Design review of a minibinder against a Petrotogaceae putative transcriptional regulator

The starting design was a 72-residue minibinder with two helices and a long C-terminal loop, set against a mostly helical surface of its target, a putative transcriptional regulator from Petrotogaceae. All structures and effects described here were computed, and none was confirmed by experiment.

Target sequence: MWFSIDFHSHTPVYEQIKNKIKEKILTNELKKDEFIPSIRVLAKELGVNLNTVSRAYKELEFEGVIKSVRGSGYIVLGIDENQFIEKKLENFQKSVLECKNAKIQKEKLISIINKLYDD

Starting design: STEEERDAALLPRFDPLLAEWARLAALSRASGPGGKRRYRAQMLAVIDAEQALFAEYGYDDFDRGDQEHDMQ

The predicted pose of the binder on its target:
């Protein structure tokens, strides 16, 4: 199985699919010119509707991340890695500020970071 | 199952929309920086047609229907 969806997240499912695919490209789990699962296959594997996966794939194709190959499937084109990383860091900064405003101690945040990076 | 029967009836109408999207996306990329603007209306029409098709068959959209997405 490729990845799982958090159906309880505030992040829409189609956006989660886009982000997971971009993360796999960033980490070289998916390489340029590699095929990814079809819309039908991924929808079945994730337990989501076809239109949700279709929307994710359409947006990725519009962004130039993937492209369709003559009715056979989709291949990876690539991502702007710096832009993707910057967006991840911006989201992290927002979360940290929320924690700071709730008066959560810095040492607790650092402990969480260490724990997550260790596994 | 009813879900599998719905998909089988839906797919012959869905596949042409995917092909049209692929065609428009390729044209947009080939047209350089102005390509997204040039093909935006046609690409939005494909999205609208797809949404209407899925609604005809009673599908939910977990995306919460950002019916216009950032096509810049």
């Amino acid at each position: 199985m490729w990845f799982s969806i958090d159906f309880h997240s505030h992040t829409p499912v189609y956006e989660q699919i886009k982000n997971k695919i971009k993360e796999k490209i960033l980490t070289n789990e998916l390489k340029k010119d590699e095929f990814i699962p079809s819309i039908r296959v991924l929808a079945k594997e994730l337990g989501v509707n076809l239109n949700t996966v279709s929307r994710a794939y359409k947006e990725l194709e519009f962004e130039g991340v993937i492209k369709s190959v003559r009715g056979s499937g989709y291949i990876v084109l690539g991502i702007d890695e710096n832009q993707f990383i910057e967006k991840k860091l911006e989201n992290f900064q927002k979360s940290v500020l929320e924690c700071k405003n709730a008066k959560i101690q810095k040492e607790k945040l650092i402990s969480i970071i260490n724990k997550l990076y260790d596994d | 199952s009813t879900e599998e029967e719905r998909d089988a009836a839906l797919l012959p109408r869905f596949d042409p929309l995917l092909a049209e999207w692929a065609r428009l996306a390729a044209l947009s990329r080939a047209s350089g920086p102005g390509g997204k603007r040039r093909y935006r209306a046609q690409m939005l029409a494909v999205i609208d047609a797809e949404q209407a098709l899925f609604a005809e068959y009673g599908y939910d959209d977990f995306d919460r229907g950002d019916q216009e997405h950032d096509m810049q």

Along the binder's first helix, L11 and D15 met target R40, the latter through a salt bridge, while F14 lay against target S54 and L18 against target I39. Binder W21 rested on target K58 and hydrogen-bonded to target E61. From the second helix, K36 and M43 touched target F62, E50 bonded to target S54 and K58, and F54 covered target L50 and N51. The binder's loop reached target N49 and N51 through Y59 and D60, and target E59 and F62 through H69 and M71. Each step below swapped binder residues in the working design, meaning the best variant up to that point.

The first step, M71->H, seemed to help predicted binding. Near the end of the loop, methionine had leaned on target F62, whereas histidine found no lasting partner and the binder shifted on the target. The benefit may have come from that repositioning, since the new side chain's contacts did not explain it. H71 was carried forward.

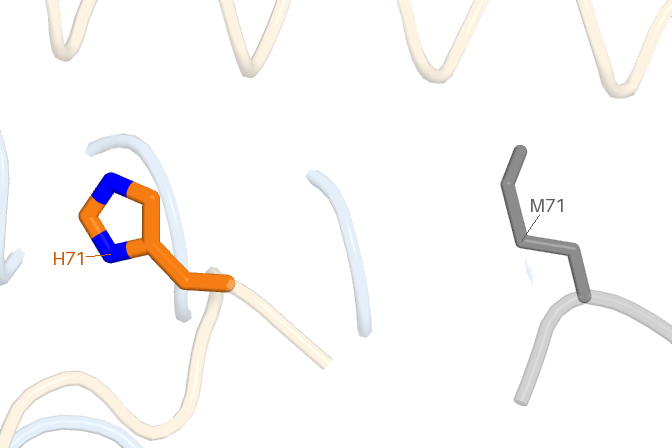
M71->H with the old binder laid onto the new pose, the old side chain gray and the new one orange; target residues, blue in close-ups, are too distant to appear here. Each close-up shows one of several predicted models, with close polar atoms joined by dashes; the discussion ignores those that don't recur across predictions.

What D60->L did to modelled binding was reduce it sharply. In the shifted pose, this loop aspartate had no steady hold on the target, yet with leucine the binder could not be placed reliably. No lost contact accounted for this, so an effect on loop shape is one possibility.

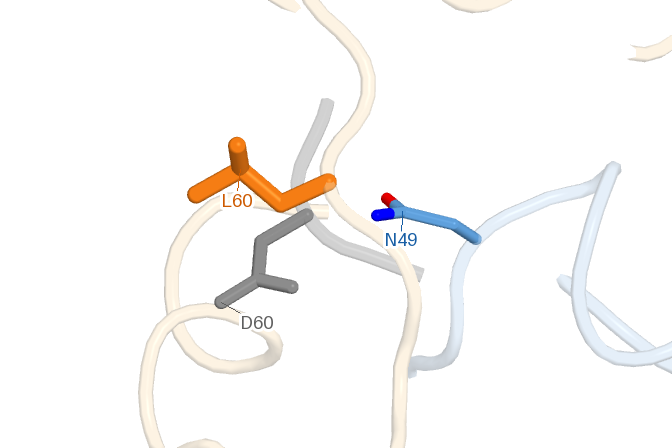
D60->L beside target N49.

Next came R29->I in the first helix, and the predicted hold was looser. Arginine had formed a salt bridge with target E61 and lain against target K67. Isoleucine is shorter and uncharged, and losing the salt bridge may explain why the variant's placement became uncertain.

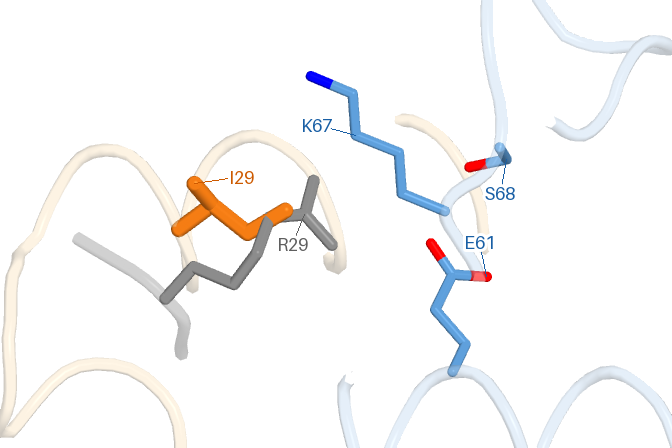
R29->I with target E61, K67 and S68.

With A22->K and D63->Y introduced together, computed affinity fell steeply. A22, in the first helix, had only grazed target S68, and D63, in the loop, had brushed target F7, P12 and V13. The variant had no dependable pose. Both swaps added bulk and altered charge, and this step could not divide the blame.

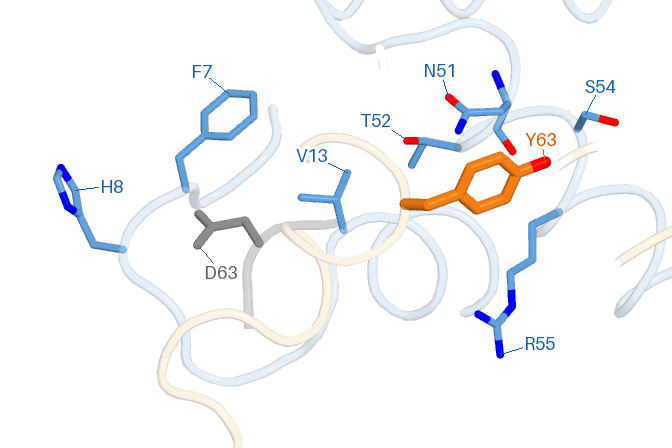
D63->Y from the double variant, laid onto the earlier pose, with target residues including F7, V13, T52 and R55.

The binder bearing Y59->E was predicted to stick far worse than the working design. The loop tyrosine had rested against target N49, and with glutamate the binding position was no longer well defined. A broad aromatic ring probably suited the asparagine's flat amide better than a charged group that favors water.

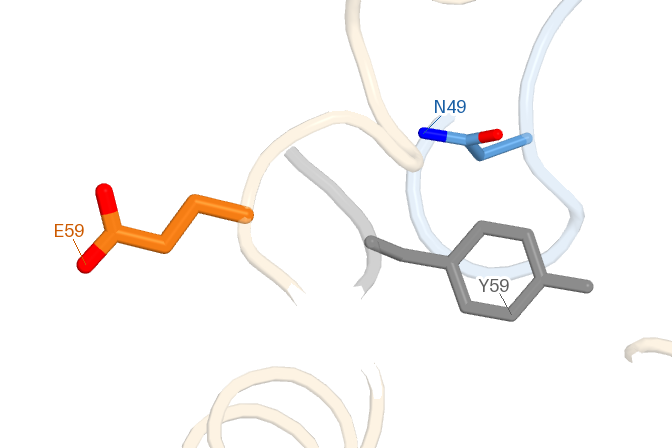
Y59->E laid onto the earlier pose, next to target N49.

My read on I47->Y with D61->S was a large loss in predicted affinity. I47, in the second helix, had lightly touched target K58, while D61, in the loop, had made a backbone hydrogen bond with target T52. No convincing complex emerged. Tyrosine may have crowded the interface, or serine may have altered the loop, but neither was tested alone.

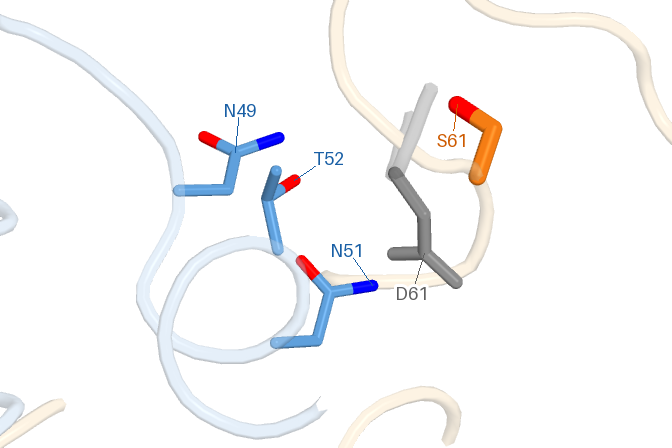
D61->S with target N49, N51 and T52.

On its own, D63->Y seemed to hurt modelled binding. In place of aspartate's glancing contacts with target F7, P12 and V13, tyrosine lay against target T52 and R55 and hydrogen-bonded to that arginine. The contacts looked richer and did not explain the loss, a reminder that added contact need not improve a design.

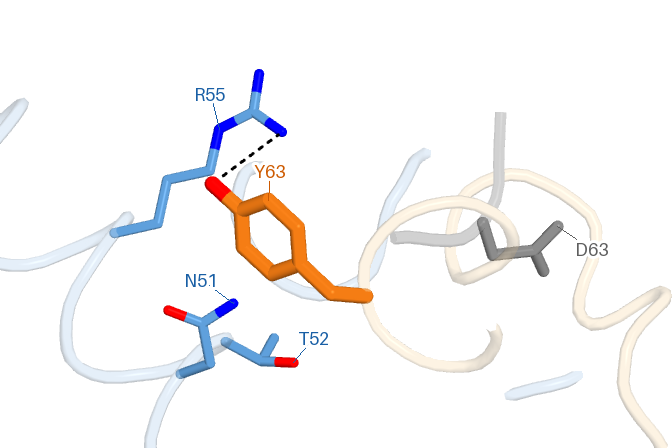
D63->Y with target N51, T52 and R55, the old binder laid onto the new pose.

What the pair E50->I and F54->L did to predicted binding was weaken it greatly. In the second helix, E50 had supplied a hydrogen bond to target S54 and a salt bridge to target K58, and F54 had covered target L50 and N51. Isoleucine can make neither polar bond, and leucine offers less surface than phenylalanine. Either could explain why the variant found no clear seat.

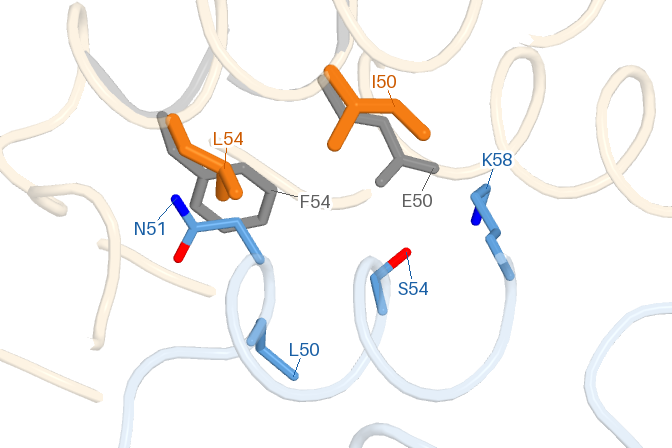
E50->I and F54->L laid onto the earlier pose, with target L50, N51, S54 and K58.

The next swap was A22->L, and the computed hold was much looser. Alanine had just reached S68 on a target strand, and leucine left the docking uncertain. Together with the earlier variant containing lysine here, this suggested that the position had little room for a large side chain.

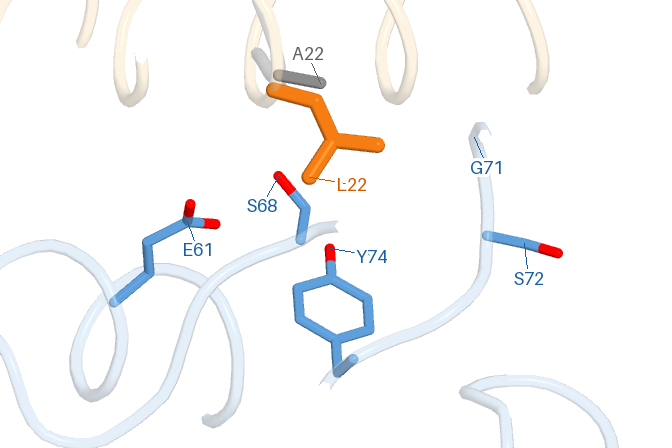
A22->L laid onto the earlier pose, with target E61, S68, G71, S72 and Y74.

With K36->E introduced in the second helix, expected affinity dropped a long way. Lysine had only skimmed target F62, but the glutamate variant could not be positioned with confidence. That light contact hardly explained the loss; repulsion from nearby target E63 may have contributed.

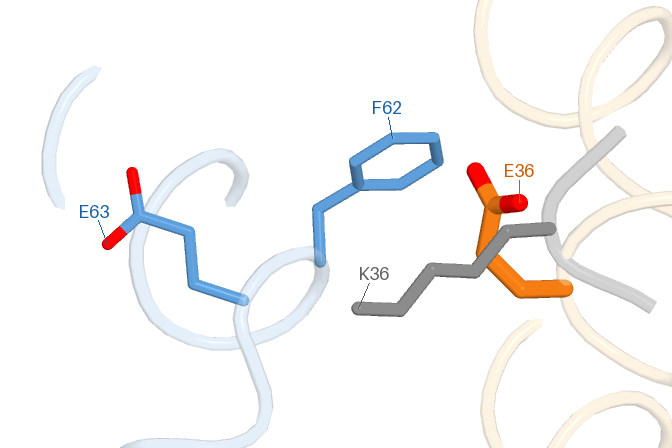
K36->E near target F62 and E63.

The binder bearing D60->P was predicted to stick far better than the working design. Where aspartate had lacked a steady partner, proline nestled against target N49. The pose shifted, binder R6 gained a hydrogen bond to target N49, and binder Y59 reached target N51. Since leucine had fared badly here, removing the charge was apparently not enough, and proline's restricted backbone may have held the loop in a useful shape. P60 joined H71 in the working design.

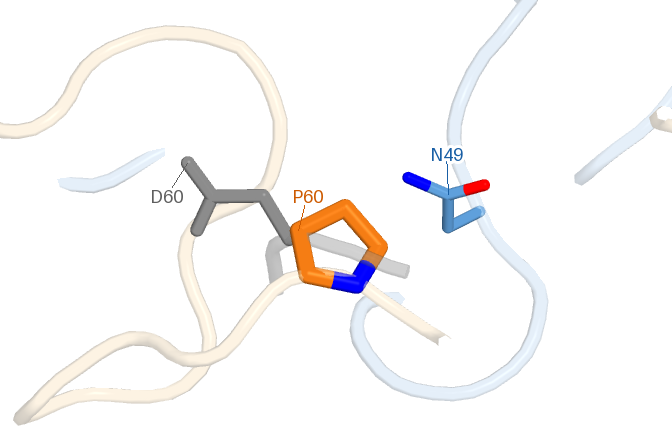
D60->P beside target N49.

I read A25->E as a large loss in computed affinity. This first-helix alanine had sat at the edge of contact with target E61 and S68, and the variant had no trustworthy pose. Glutamate probably brought both excess bulk and a like charge close to target E61.

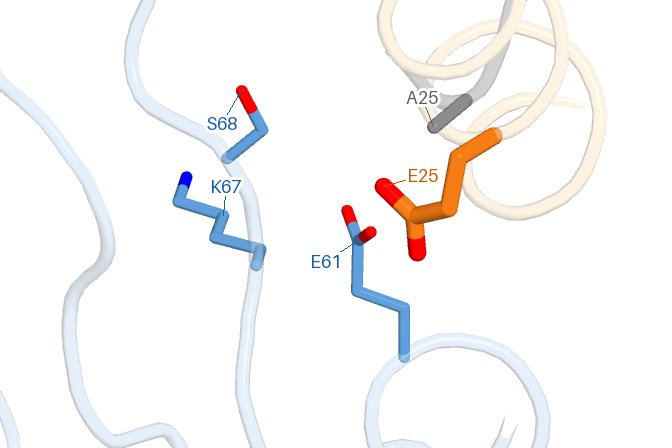
A25->E with target E61, K67 and S68.

The Q67->F swap seemed to hurt predicted binding badly. Neither side chain at this loop position kept contact with the target, but the pose moved. Binder R6 lost its hydrogen bond to target N49, and binder W21 and R29 lost their hydrogen bond and salt bridge to target E61. Those two bonded instead to the backbone of target K58 and E61, respectively, while binder A25 pressed against target E61. The harm was apparently indirect, with the new contacts a poor exchange for the old.

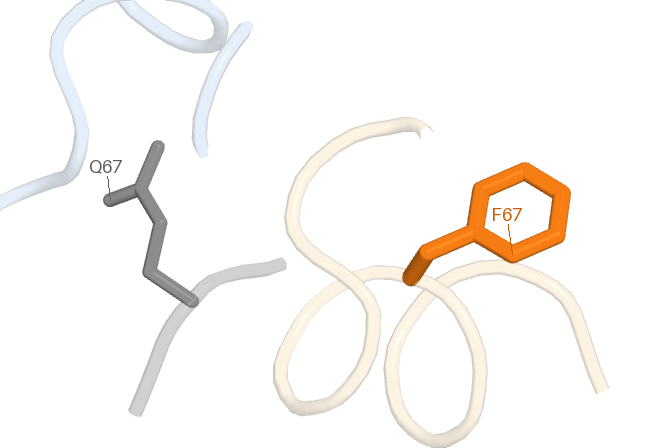
Q67->F with the old binder laid onto the new pose and no target residue near enough to draw.

What M43->I did to modelled binding was cut it severely. Methionine had reached from the second helix to the ring of target F62, and with isoleucine no reliable arrangement appeared. Both are hydrophobic, so shape probably mattered: methionine is long and flexible, whereas isoleucine branches close to the backbone.

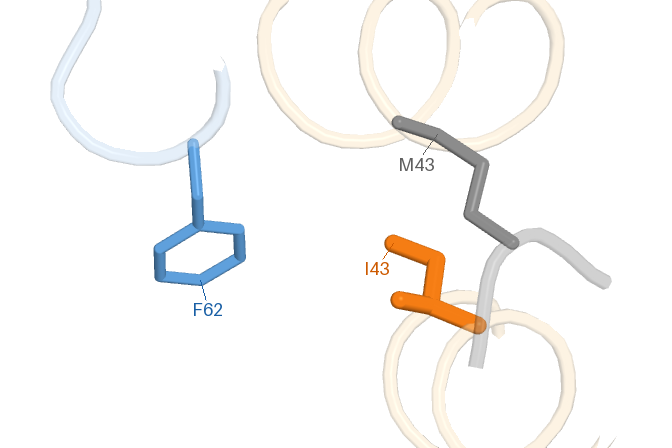
M43->I beside target F62.

Then came R64->M with G65->E, and the predicted hold was tighter. In the loop, R64 had brushed target P12, and M64 had no lasting contact. G65 had offered none, but E65 lay against target V48 and N49 and hydrogen-bonded to the target's N49 backbone and T52. Binder I47 gained contact with target R55, while binder R6 lost its bond to target N49. A carboxylate suits such hydrogen-bond donors, although the paired swaps prevented crediting either alone. Both were carried forward.

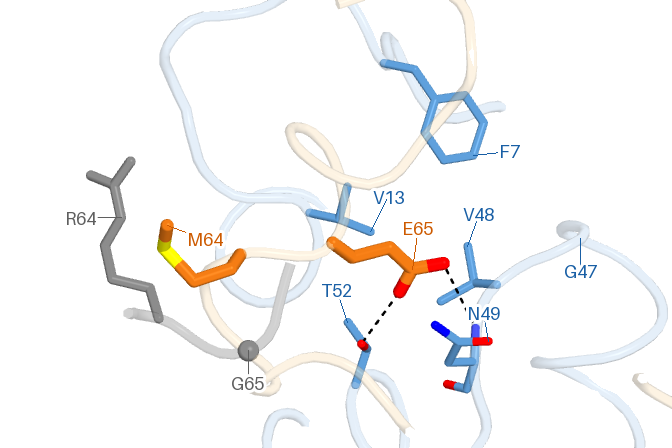
R64->M and G65->E, the old binder laid onto the new pose, with target residues including V48, N49 and T52.

With Y59->F introduced, computed affinity held about steady. Phenylalanine kept tyrosine's contacts with target N49 and N51, and binder F14 picked up target I39. Set beside the glutamate result, this suggested that the ring mattered and the hydroxyl was dispensable. The working design retained Y59.

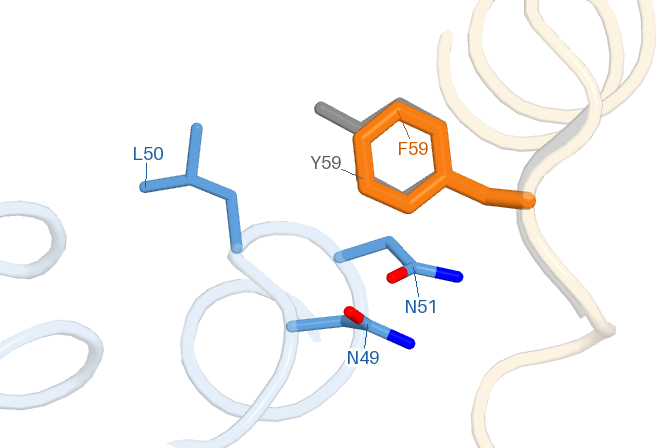
Y59->F with target N49, L50 and N51.

The binder bearing F62->P and E65->G was expected to stick worse than the working design. In the loop, binder F62 had touched target Y14 and R55, and proline kept only R55. Glycine gave up all of E65's contacts. Binder I47 lost target R55, and binder D63 traded target Y14 for a salt bridge to that arginine. Renewed contacts from binder R6 and P60 to target N49 apparently did not compensate, though each swap's share remained unknown.

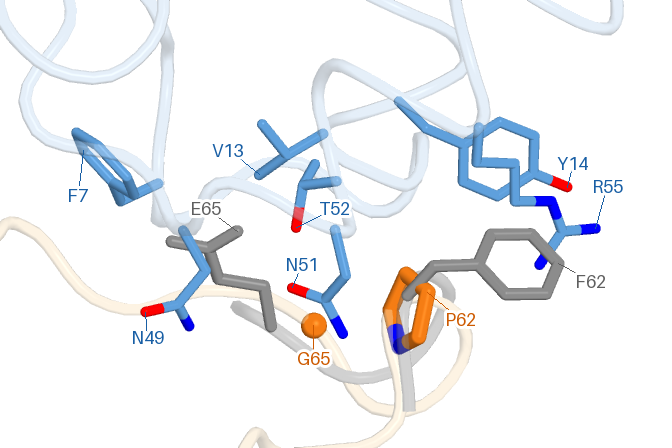
F62->P and E65->G with target residues including Y14, N49, T52 and R55.

My read on W21->Q was a heavy loss in predicted affinity. This first-helix tryptophan had spanned target K58, E61 and F62 while hydrogen-bonding to E61, and without it the binder's position was doubtful. Glutamine can also donate a hydrogen bond, so the missing ring surface was a likely cause.

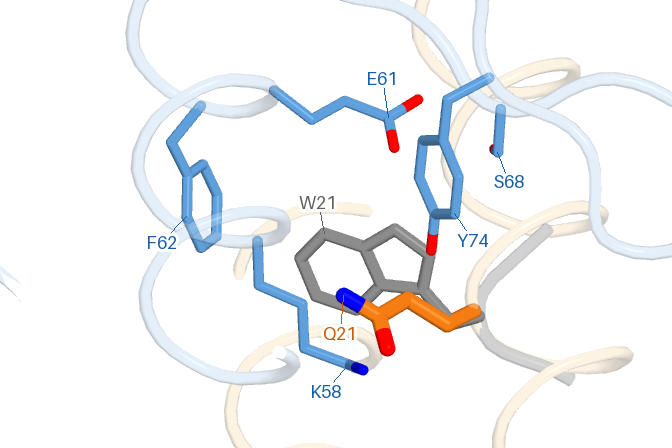
W21->Q laid onto the earlier pose, with target K58, E61, F62, S68 and Y74.

The E50->D swap seemed to hurt modelled binding greatly. Glutamate had hydrogen-bonded to target S54 and lain along target K58 in a salt bridge, whereas aspartate gave no well-supported complex. Aspartate keeps the charge but is one carbon shorter, which suggested that reach mattered, though its poorer fit to a helix may also have counted.

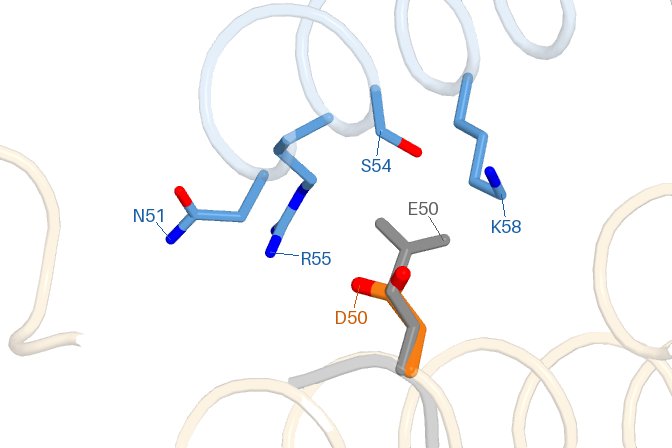
E50->D laid onto the earlier pose, with target N51, S54, R55 and K58.

The best design overall carried D60->P, R64->M, G65->E and M71->H. Its interface was confidently modelled, and its predicted binding was far better than that of the start.

Final design: STEEERDAALLPRFDPLLAEWARLAALSRASGPGGKRRYRAQMLAVIDAEQALFAEYGYPDFDMEDQEHDHQ

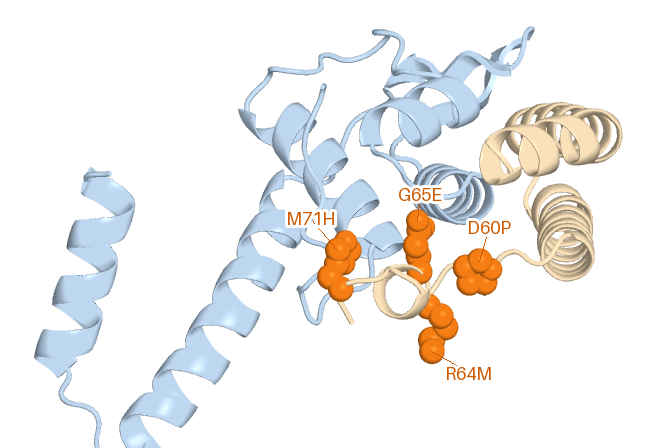
The whole final complex, with the target pale blue, the binder pale orange and side chains that differ from the start as orange spheres.

Against this target, the predictions favor a binder that matches the helix running through target S54, K58, E61 and F62. That means a large aromatic hydrogen-bond donor at binder position 21, arginine at 29 for target E61, flexible methionine at 43 for target F62, and full-length glutamate at 50 for target S54 and K58. Binder I47, F54 and F62 add hydrophobic contact, though each was changed only in a pair. The contacts of binder L11 and D15 with target R40, and of binder R40 and L44 with target F62, were not probed.

The predicted gains all came from swaps in the binder's loop. Around target N49, N51 and T52, the predictions favor an aromatic ring at binder position 59, proline at 60, and glutamate at 65 as tested alongside M64; farther along, they prefer histidine to methionine at 71. They argue against enlarging binder A22 or A25, placing acids at binder positions 25, 36 or 59, and adding the aromatic bulk tried at 63 and 67.